The surface that this nanobody covered was built around an exposed loop rich in aromatic residues, bordered by helices bearing charged side chains and by a hydrophobic patch on neighbouring strands. It belonged to AbiEi, a bacterial transcriptional regulator and the antitoxin of a type IV toxin-antitoxin system.

The target sequence: MLVRELITAMDRWDKAGIWAYSLNTLRLLFPENERAMLKALARHERAGLITHVARGLYVNPRARSMPPDALNALVPFLRPWDFNYLSLESALSEAGWISQIPSRLTMMTTGRSQTFETPYGTLEFVHTAQRPDKLRSDLIFDARRELAVATPARALRDLKRVGRNLDLVTLHGNQNAPTHTH

The starting nanobody: EVQLVESGGRLVRTGGSLRLSCAASGYTFWTRPMGWFRQAPGKEREVVAAISLNGLTAWYADSVKGRFTISRDNAKNTVYLQMNSLKPEDTAVYYCARLPGGDSPNIKPDSADYWGQGTQVTVSS

Predicted starting complex, target first:
Amino acid sequence: MLVRELITAMDRWDKAGIWAYSLNTLRLLFPENERAMLKALARHERAGLITHVARGLYVNPRARSMPPDALNALVPFLRPWDFNYLSLESALSEAGWISQIPSRLTMMTTGRSQTFETPYGTLEFVHTAQRPDKLRSDLIFDARRELAVATPARALRDLKRVGRNLDLVTLHGNQNAPTHTH
Amino acid sequence: EVQLVESGGRLVRTGGSLRLSCAASGYTFWTRPMGWFRQAPGKEREVVAAISLNGLTAWYADSVKGRFTISRDNAKNTVYLQMNSLKPEDTAVYYCARLPGGDSPNIKPDSADYWGQGTQVTVSS
Repeated sequence: MLVRELITAMDRWDKAGIWAYSLNTLRLLFPENERAMLKALARHERAGLITHVARGLYVNPRARSMPPDALNALVPFLRPWDFNYLSLESALSEAGWISQIPSRLTMMTTGRSQTFETPYGTLEFVHTAQRPDKLRSDLIFDARRELAVATPARALRDLKRVGRNLDLVTLHGNQNAPTHTH
Repeated sequence: EVQLVESGGRLVRTGGSLRLSCAASGYTFWTRPMGWFRQAPGKEREVVAAISLNGLTAWYADSVKGRFTISRDNAKNTVYLQMNSLKPEDTAVYYCARLPGGDSPNIKPDSADYWGQGTQVTVSS
């Protein structure tokens, strides 16, 4: 596709609130073969017109409809088929149980563990075998971010299972203090 | 208890359109992907379409691509199947099913854990 065609389409989508695109969506709108499509997208990415976030996922970096917290908003695009919830260091930091601001957004997922390095930050998914139905009381839905968020107690249990950074838990943590601190 | 209730199946002519609905209850609807399956007389149940938790991603069987659209409304706990350009081979009982999470598409009849009763769709010549 030409630069003008891509910009026109992305502007129209932005007015409709659409700021992220799968490669499949782009193939439906631009009738190029897959190889030509990927070459065109690579050229436009180098020109700063579209941002490649992950395999098969692109965003309009100029979209007005992109949420201010883009990294949180990428979760359903990166893991659309899995149940994901904010947990571990990110959830504990938001609740004030860890005083440090994490360098990444940490999620539990029913899918495979994977870390995504994106232009908007690092997003870490850690596998859980816990069934979503059994986590219902441990999660609060954040309507602003459209994400499930672990209660601090759930996030601490998840962090203990992962076995890291337990020494960082301090606020009210005397009741839930890490097992390896003296 | 989990319940899935399909509705909207009826007799339609070839080339016609039909919309199926599936009302879900008894679980947190937005935590699971959902699917539509169908079973024609004398055939095994097959996947038709599946939809992701937030409704932004869909999967379709090759036989229905471009004709069928799956959608969901998480505020109403409902899954839909819009069927256009219907053919006699689309005649089947259509089932709504709750799917496990995981790599898409892990969409097999034996992977679904809850099924609706089914709704009959008949496409006449």

Every structure and every effect on binding described here came from computation, and none was measured. Numbering runs sequentially along each chain, without an antibody scheme.

In the starting model, the binder's CDR2 lay against target residues P80 to F83, CDR1 reached from W81 across to F141 and R136, and CDR3 met both the aromatic loop and the charges around it. Each variant was made from the best design so far, which we will call the reference, and compared with it.

## Variant 1: I51T

The predicted consequence of I51T for complex formation was essentially no difference. This CDR2 isoleucine only grazed the target's W81, and threonine did the same. With so little contact, trading a hydrophobic side chain for a smaller polar one probably changed little at the interface. The starting design remained the reference.

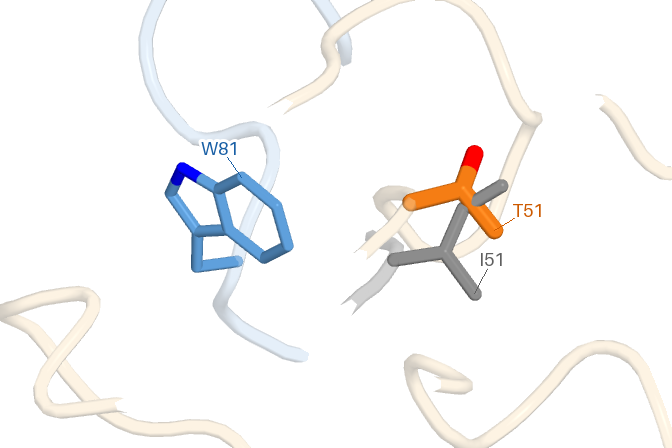
I51T beside target W81, with the old side chain in gray, the new one in orange and the target in blue. In every panel, a dashed line is a polar contact in that particular model; only those that persist from model to model count as bonds in the text.

## Variant 2: L53P

One would expect the L53P variant to bind more weakly than the reference. In CDR2, L53 had rested against target W81, D82 and F83, while its backbone hydrogen-bonded to that of P80. Proline has no amide hydrogen to donate and restricts the backbone, so it plausibly disrupted that pairing. The variant could not be placed reliably on the target and was dropped.

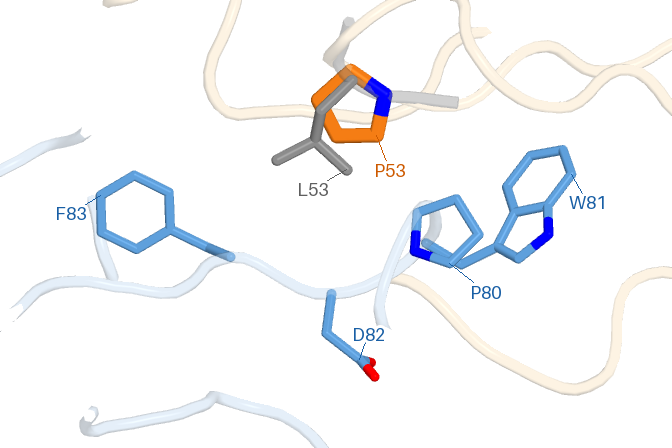
L53P laid onto the earlier design's pose, with target P80, W81, D82 and F83.

## Variant 3: T31K

Set against the reference, T31K was inferior in predicted binding and was not kept. The compact CDR1 threonine had sat against the target's F83. A long, positive lysine may have been hard to accommodate there, particularly near target R136, but the model settled on no trustworthy arrangement that could confirm this.

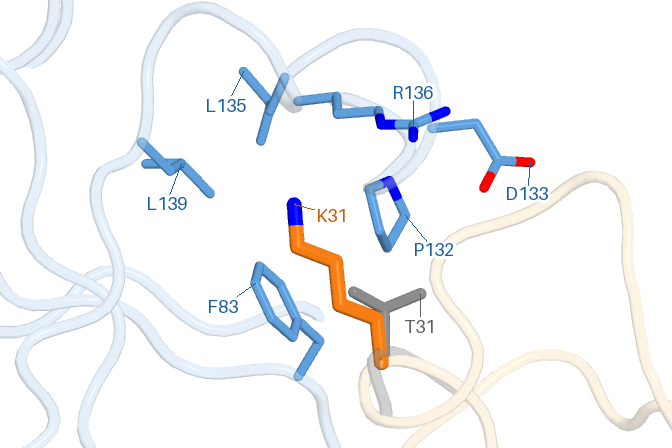
T31K superimposed on the earlier design's pose, among target F83, P132, D133, L135, R136 and L139.

## Variant 4: T31P/S52E

As far as modelled binding went, T31P/S52E was detrimental. Binder T31 had touched the target's F83, and S52 in CDR2 had nestled against P80 and W81. Proline could have distorted CDR1, or glutamate could have forced bulk and charge into a snug site. With the pose uncertain and the substitutions made together, neither could be singled out, and both were discarded.

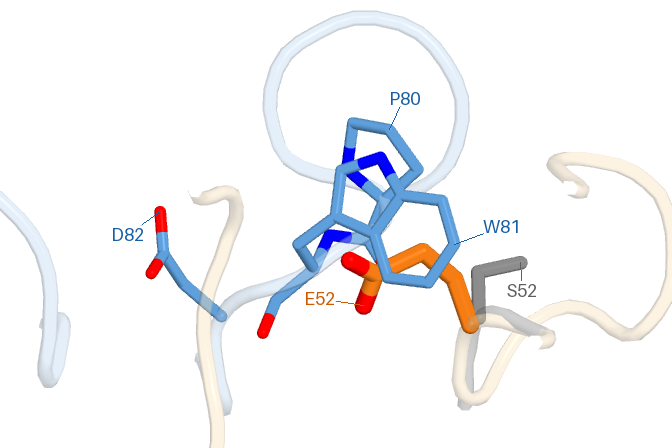
S52E placed on the earlier design's pose, beside target P80, W81 and D82.

## Variant 5: T28D/R32Y

With T28D/R32Y, binding was expected to increase relative to the reference. Both positions lay in CDR1, facing a charged helix of the target. T28 had hydrogen-bonded to target R136, whereas aspartate lay against that arginine and formed a salt bridge.

R32 had made its own salt bridge to target D133, at the price of sitting near the positive R131. Tyrosine removed that repulsion, still engaged D133 through a hydrogen bond, and added contact with P132. Either substitution could explain the gain, and both went into the new reference.

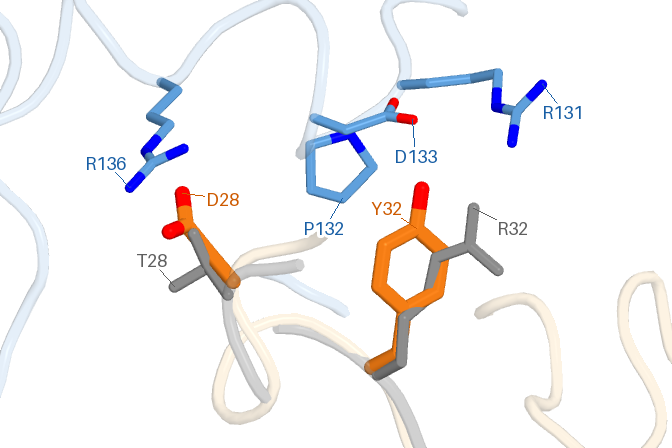
T28D and R32Y with target R131, P132, D133 and R136.

## Variant 6: L53G

With L53G present, the binder's hold was predicted to loosen greatly. Glycine removed the side chain that had covered target W81, D82 and F83, and no dependable pose emerged. Unlike proline, glycine can still donate a backbone hydrogen bond, so the two results suggested that leucine's hydrophobic bulk, or the loop shape it supported, mattered in its own right. Leucine stayed.

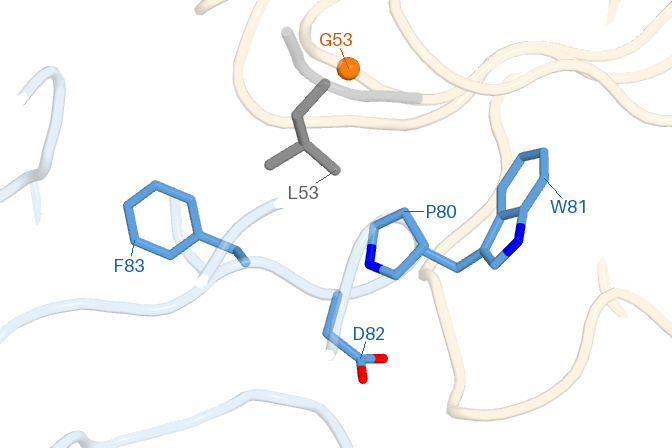
L53G with target P80, W81, D82 and F83.

## Variant 7: W59Y

For complex formation, W59Y made no appreciable difference in the prediction. Tryptophan and tyrosine at this CDR2 position both leaned on the target's W81, so the smaller aromatic ring apparently sufficed. Elsewhere, binder D103 lost a hydrogen bond to the backbone of target R112, without evident net cost. The reference kept W59.

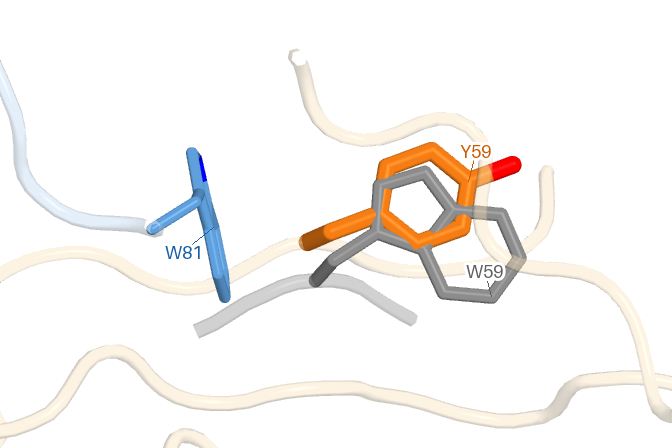
W59Y next to target W81.

## Variant 8: I107F

One would expect tighter binding from I107F than from the reference. The CDR3 isoleucine had made no lasting contact with the target, but phenylalanine reached W81. That tryptophan was already flanked by binder residues including P33, A50 and W59, and a longer, flat side chain probably enclosed it more fully. I107F was carried forward.

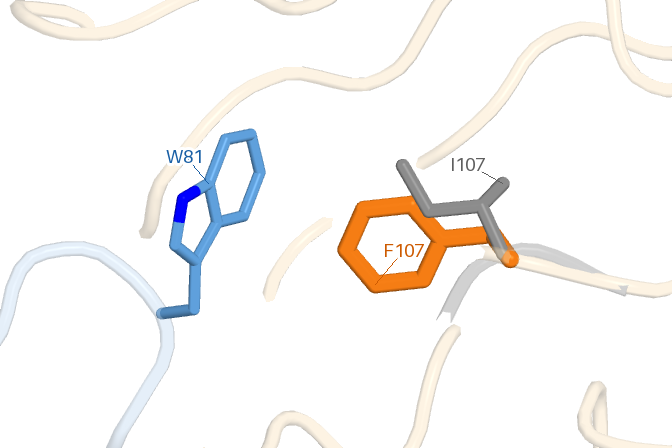
I107F next to target W81.

## Variant 9: W30V/G102Y

When W30V/G102Y was set against the reference, its computed binding was inferior. In CDR1, W30 had spanned the target's hydrophobic patch of F83, F141 and A148, where valine found no stable contact.

In CDR3, G102 had hydrogen-bonded through its backbone to target D82 and to the backbone of W81. Tyrosine gave up those bonds and touched T110 instead, perhaps because a side chain prevented so close an approach. Either loss could have been responsible, and neither substitution was retained.

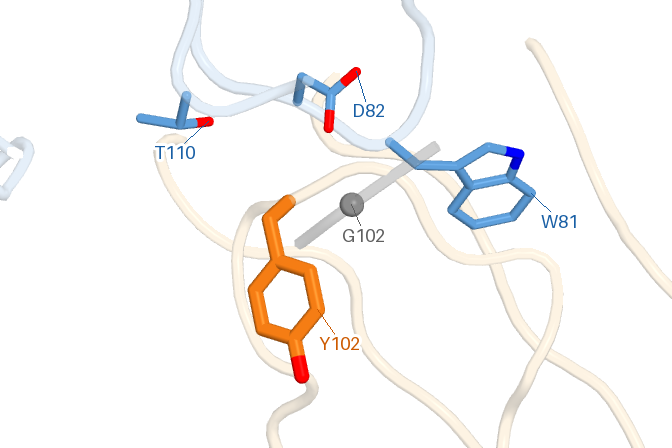
G102Y with target W81, D82 and T110.

## Variant 10: T31D

In terms of predicted binding, T31D was detrimental. Locally it looked attractive, since aspartate preserved threonine's contacts with target F83 and P132 and added a salt bridge to R136. Next door, however, binder W30 came away from F83, F141 and A148. The new charge pair may have drawn CDR1 off the hydrophobic patch, costing more than it supplied. The reference kept T31.

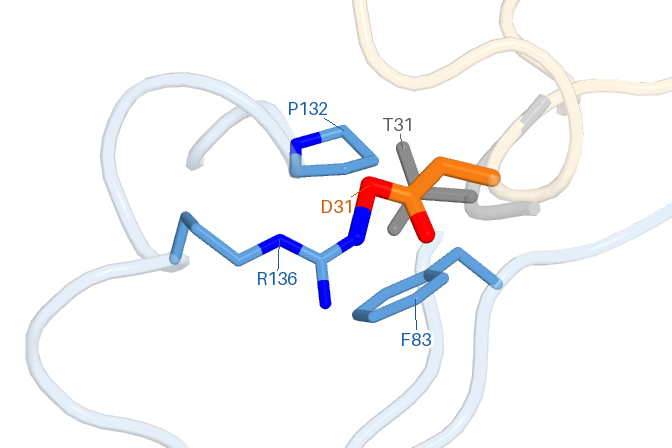
T31D with target F83, P132 and R136.

## Variant 11: W30Y

Once W30Y was introduced, binding was expected to rise above that of the reference. Tyrosine stayed against target F83 and F141, although it lacked tryptophan's contact with A148 in this model, and binder N54 gained a contact with target P76. The smaller ring may have let the loops settle more comfortably, but the contacts alone did not establish why. This variant became the reference.

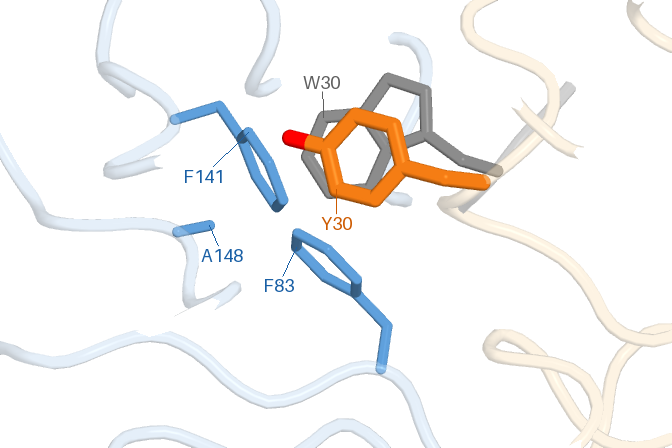
W30Y with target F83, F141 and A148.

## Variant 12: S52A/R98H

Given S52A/R98H, the binder's modelled grip loosened sharply. Alanine preserved serine's contacts with target P80 and W81. In CDR3, R98 had formed a salt bridge with target D133, despite lying near R131, while histidine made no consistent contact. Losing that bridge to a shorter, mostly neutral side chain was the more visible explanation, though removal of the serine hydroxyl could also have contributed. The pair was set aside.

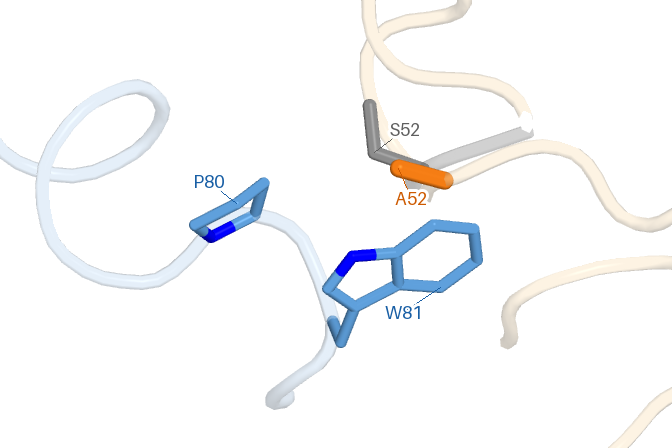
S52A beside target P80 and W81.

## Variant 13: N54D

The computed consequence of N54D for complex formation was a loss, so asparagine stayed. Both side chains at this CDR2 position rested on the target's P76, leaving the result unexplained by contacts. One possibility was the cost of stripping water from a charged group beside a nonpolar proline.

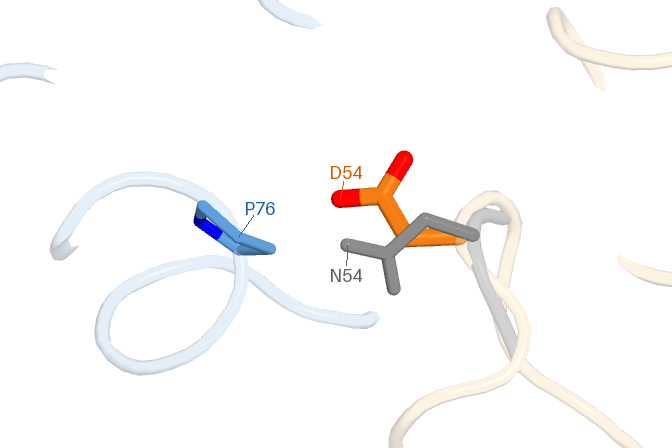
N54D beside target P76.

## Variant 14: T57V

One would expect T57V to bind about as tightly as the reference. Threonine and valine have nearly the same branched shape, and in CDR2 each lay against target P80 and W81. Shape therefore seemed to matter more here than the hydroxyl group. The substitution was not adopted.

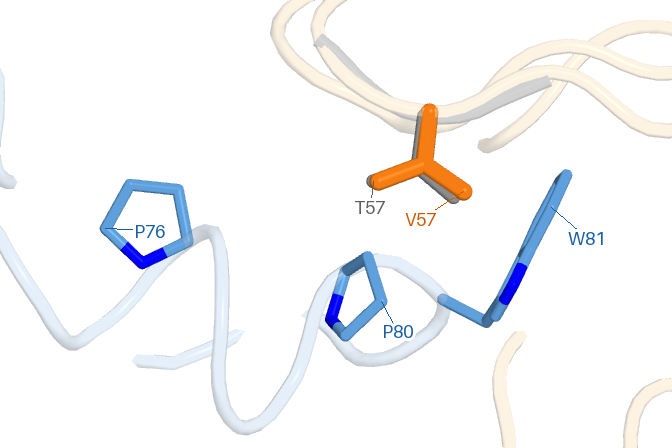
T57V with target P76, P80 and W81.

## Variant 15: S52L/D113Q

Compared with the reference, S52L/D113Q was far inferior in predicted binding, and its position on the target was unresolved. Leucine may have crowded the space that S52 occupied beside target P80 and W81. Glutamine, meanwhile, removed the charge with which D113 in CDR3 had paired with target R131. The effects could not be separated, and the reference stood.

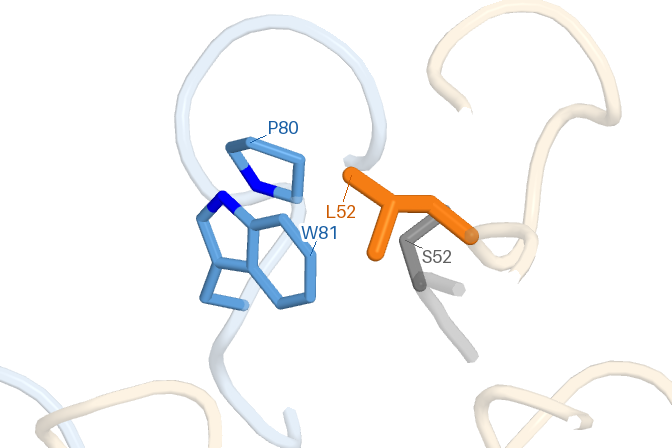
S52L beside target P80 and W81.

## Variant 16: N54S

As far as predicted binding went, N54S was beneficial, and it was carried forward. Asparagine had pressed against the target's P76, whereas serine only brushed it, so added contact could not explain the gain. Taken with N54D, the result suggested that a small, uncharged side chain was easier to accommodate here.

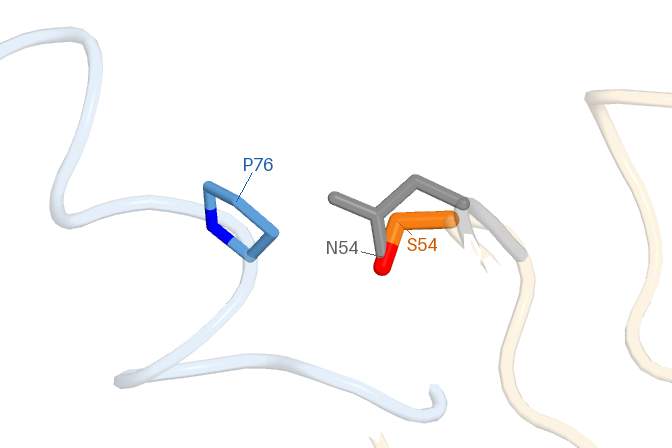
N54S beside target P76.

## Variant 17: Y30L/I51V

With Y30L/I51V, binding was expected to decrease. In the reference, Y30 now contacted target A148 as well as F83 and F141, and leucine held on to none of them. Binder Y32 also lost its packing and hydrogen bond with target D133, and R98 lost its salt bridge to that residue.

Valine at position 51 skimmed target W81 just as isoleucine had. The neutral result for I51T made Y30L the likelier cause, although it was never tested alone. Neither substitution was kept.

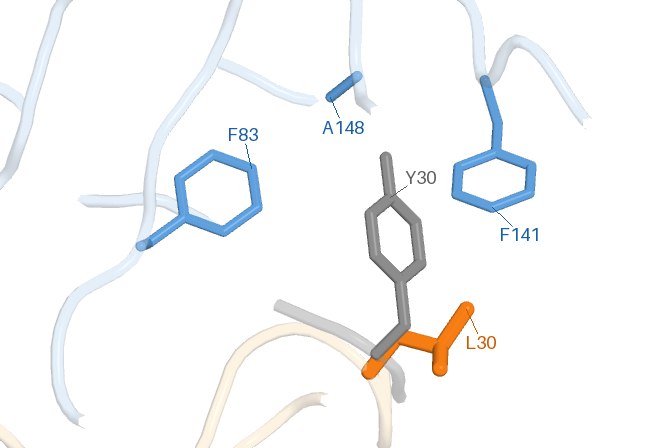
Y30L with target F83, F141 and A148.

## The design and its interface

The best design overall was variant 16, which carried T28D/W30Y/R32Y/N54S/I107F. It was predicted to bind far better than the starting nanobody, and its interface was modelled with confidence.

Its sequence: EVQLVESGGRLVRTGGSLRLSCAASGYDFYTYPMGWFRQAPGKEREVVAAISLSGLTAWYADSVKGRFTISRDNAKNTVYLQMNSLKPEDTAVYYCARLPGGDSPNFKPDSADYWGQGTQVTVSS

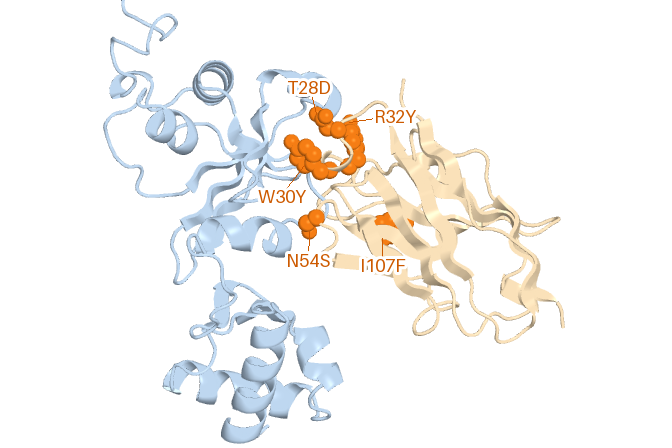
The whole final complex, with the target in pale blue, the binder in pale orange and the side chains that differ from the start as orange spheres.

What, then, did this target want from a binder? Around target W81, the predictions favored a close-fitting enclosure: phenylalanine at binder position 107, either tryptophan or tyrosine at 59, threonine or valine at 57, and compact neighbours in P33, A50, S52 and P105. Binder L53 and G102 fastened the same target loop through backbone hydrogen bonds. On the patch around target F83 and F141, the preference was for an aromatic residue at binder position 30, with tyrosine ahead of tryptophan, and threonine beside it at 31. Near target P76, a small, neutral serine at 54 did best.

Along the charged border, the favored design offered complementary partners: binder D28 for target R136, Y32 and R98 for D133, D113 for R131, and D103 for R79 and R112.

The predictions argued against proline or glycine at binder position 53, either charge at 31, and aspartate at 54. Less certainly, because the evidence came from paired substitutions, they disfavored aliphatic residues at 30, bulk at 52 or 102, and removing the charge at 98 or 113. Even a new salt bridge was unfavorable in the model when it came at the expense of the aromatic packing next to it.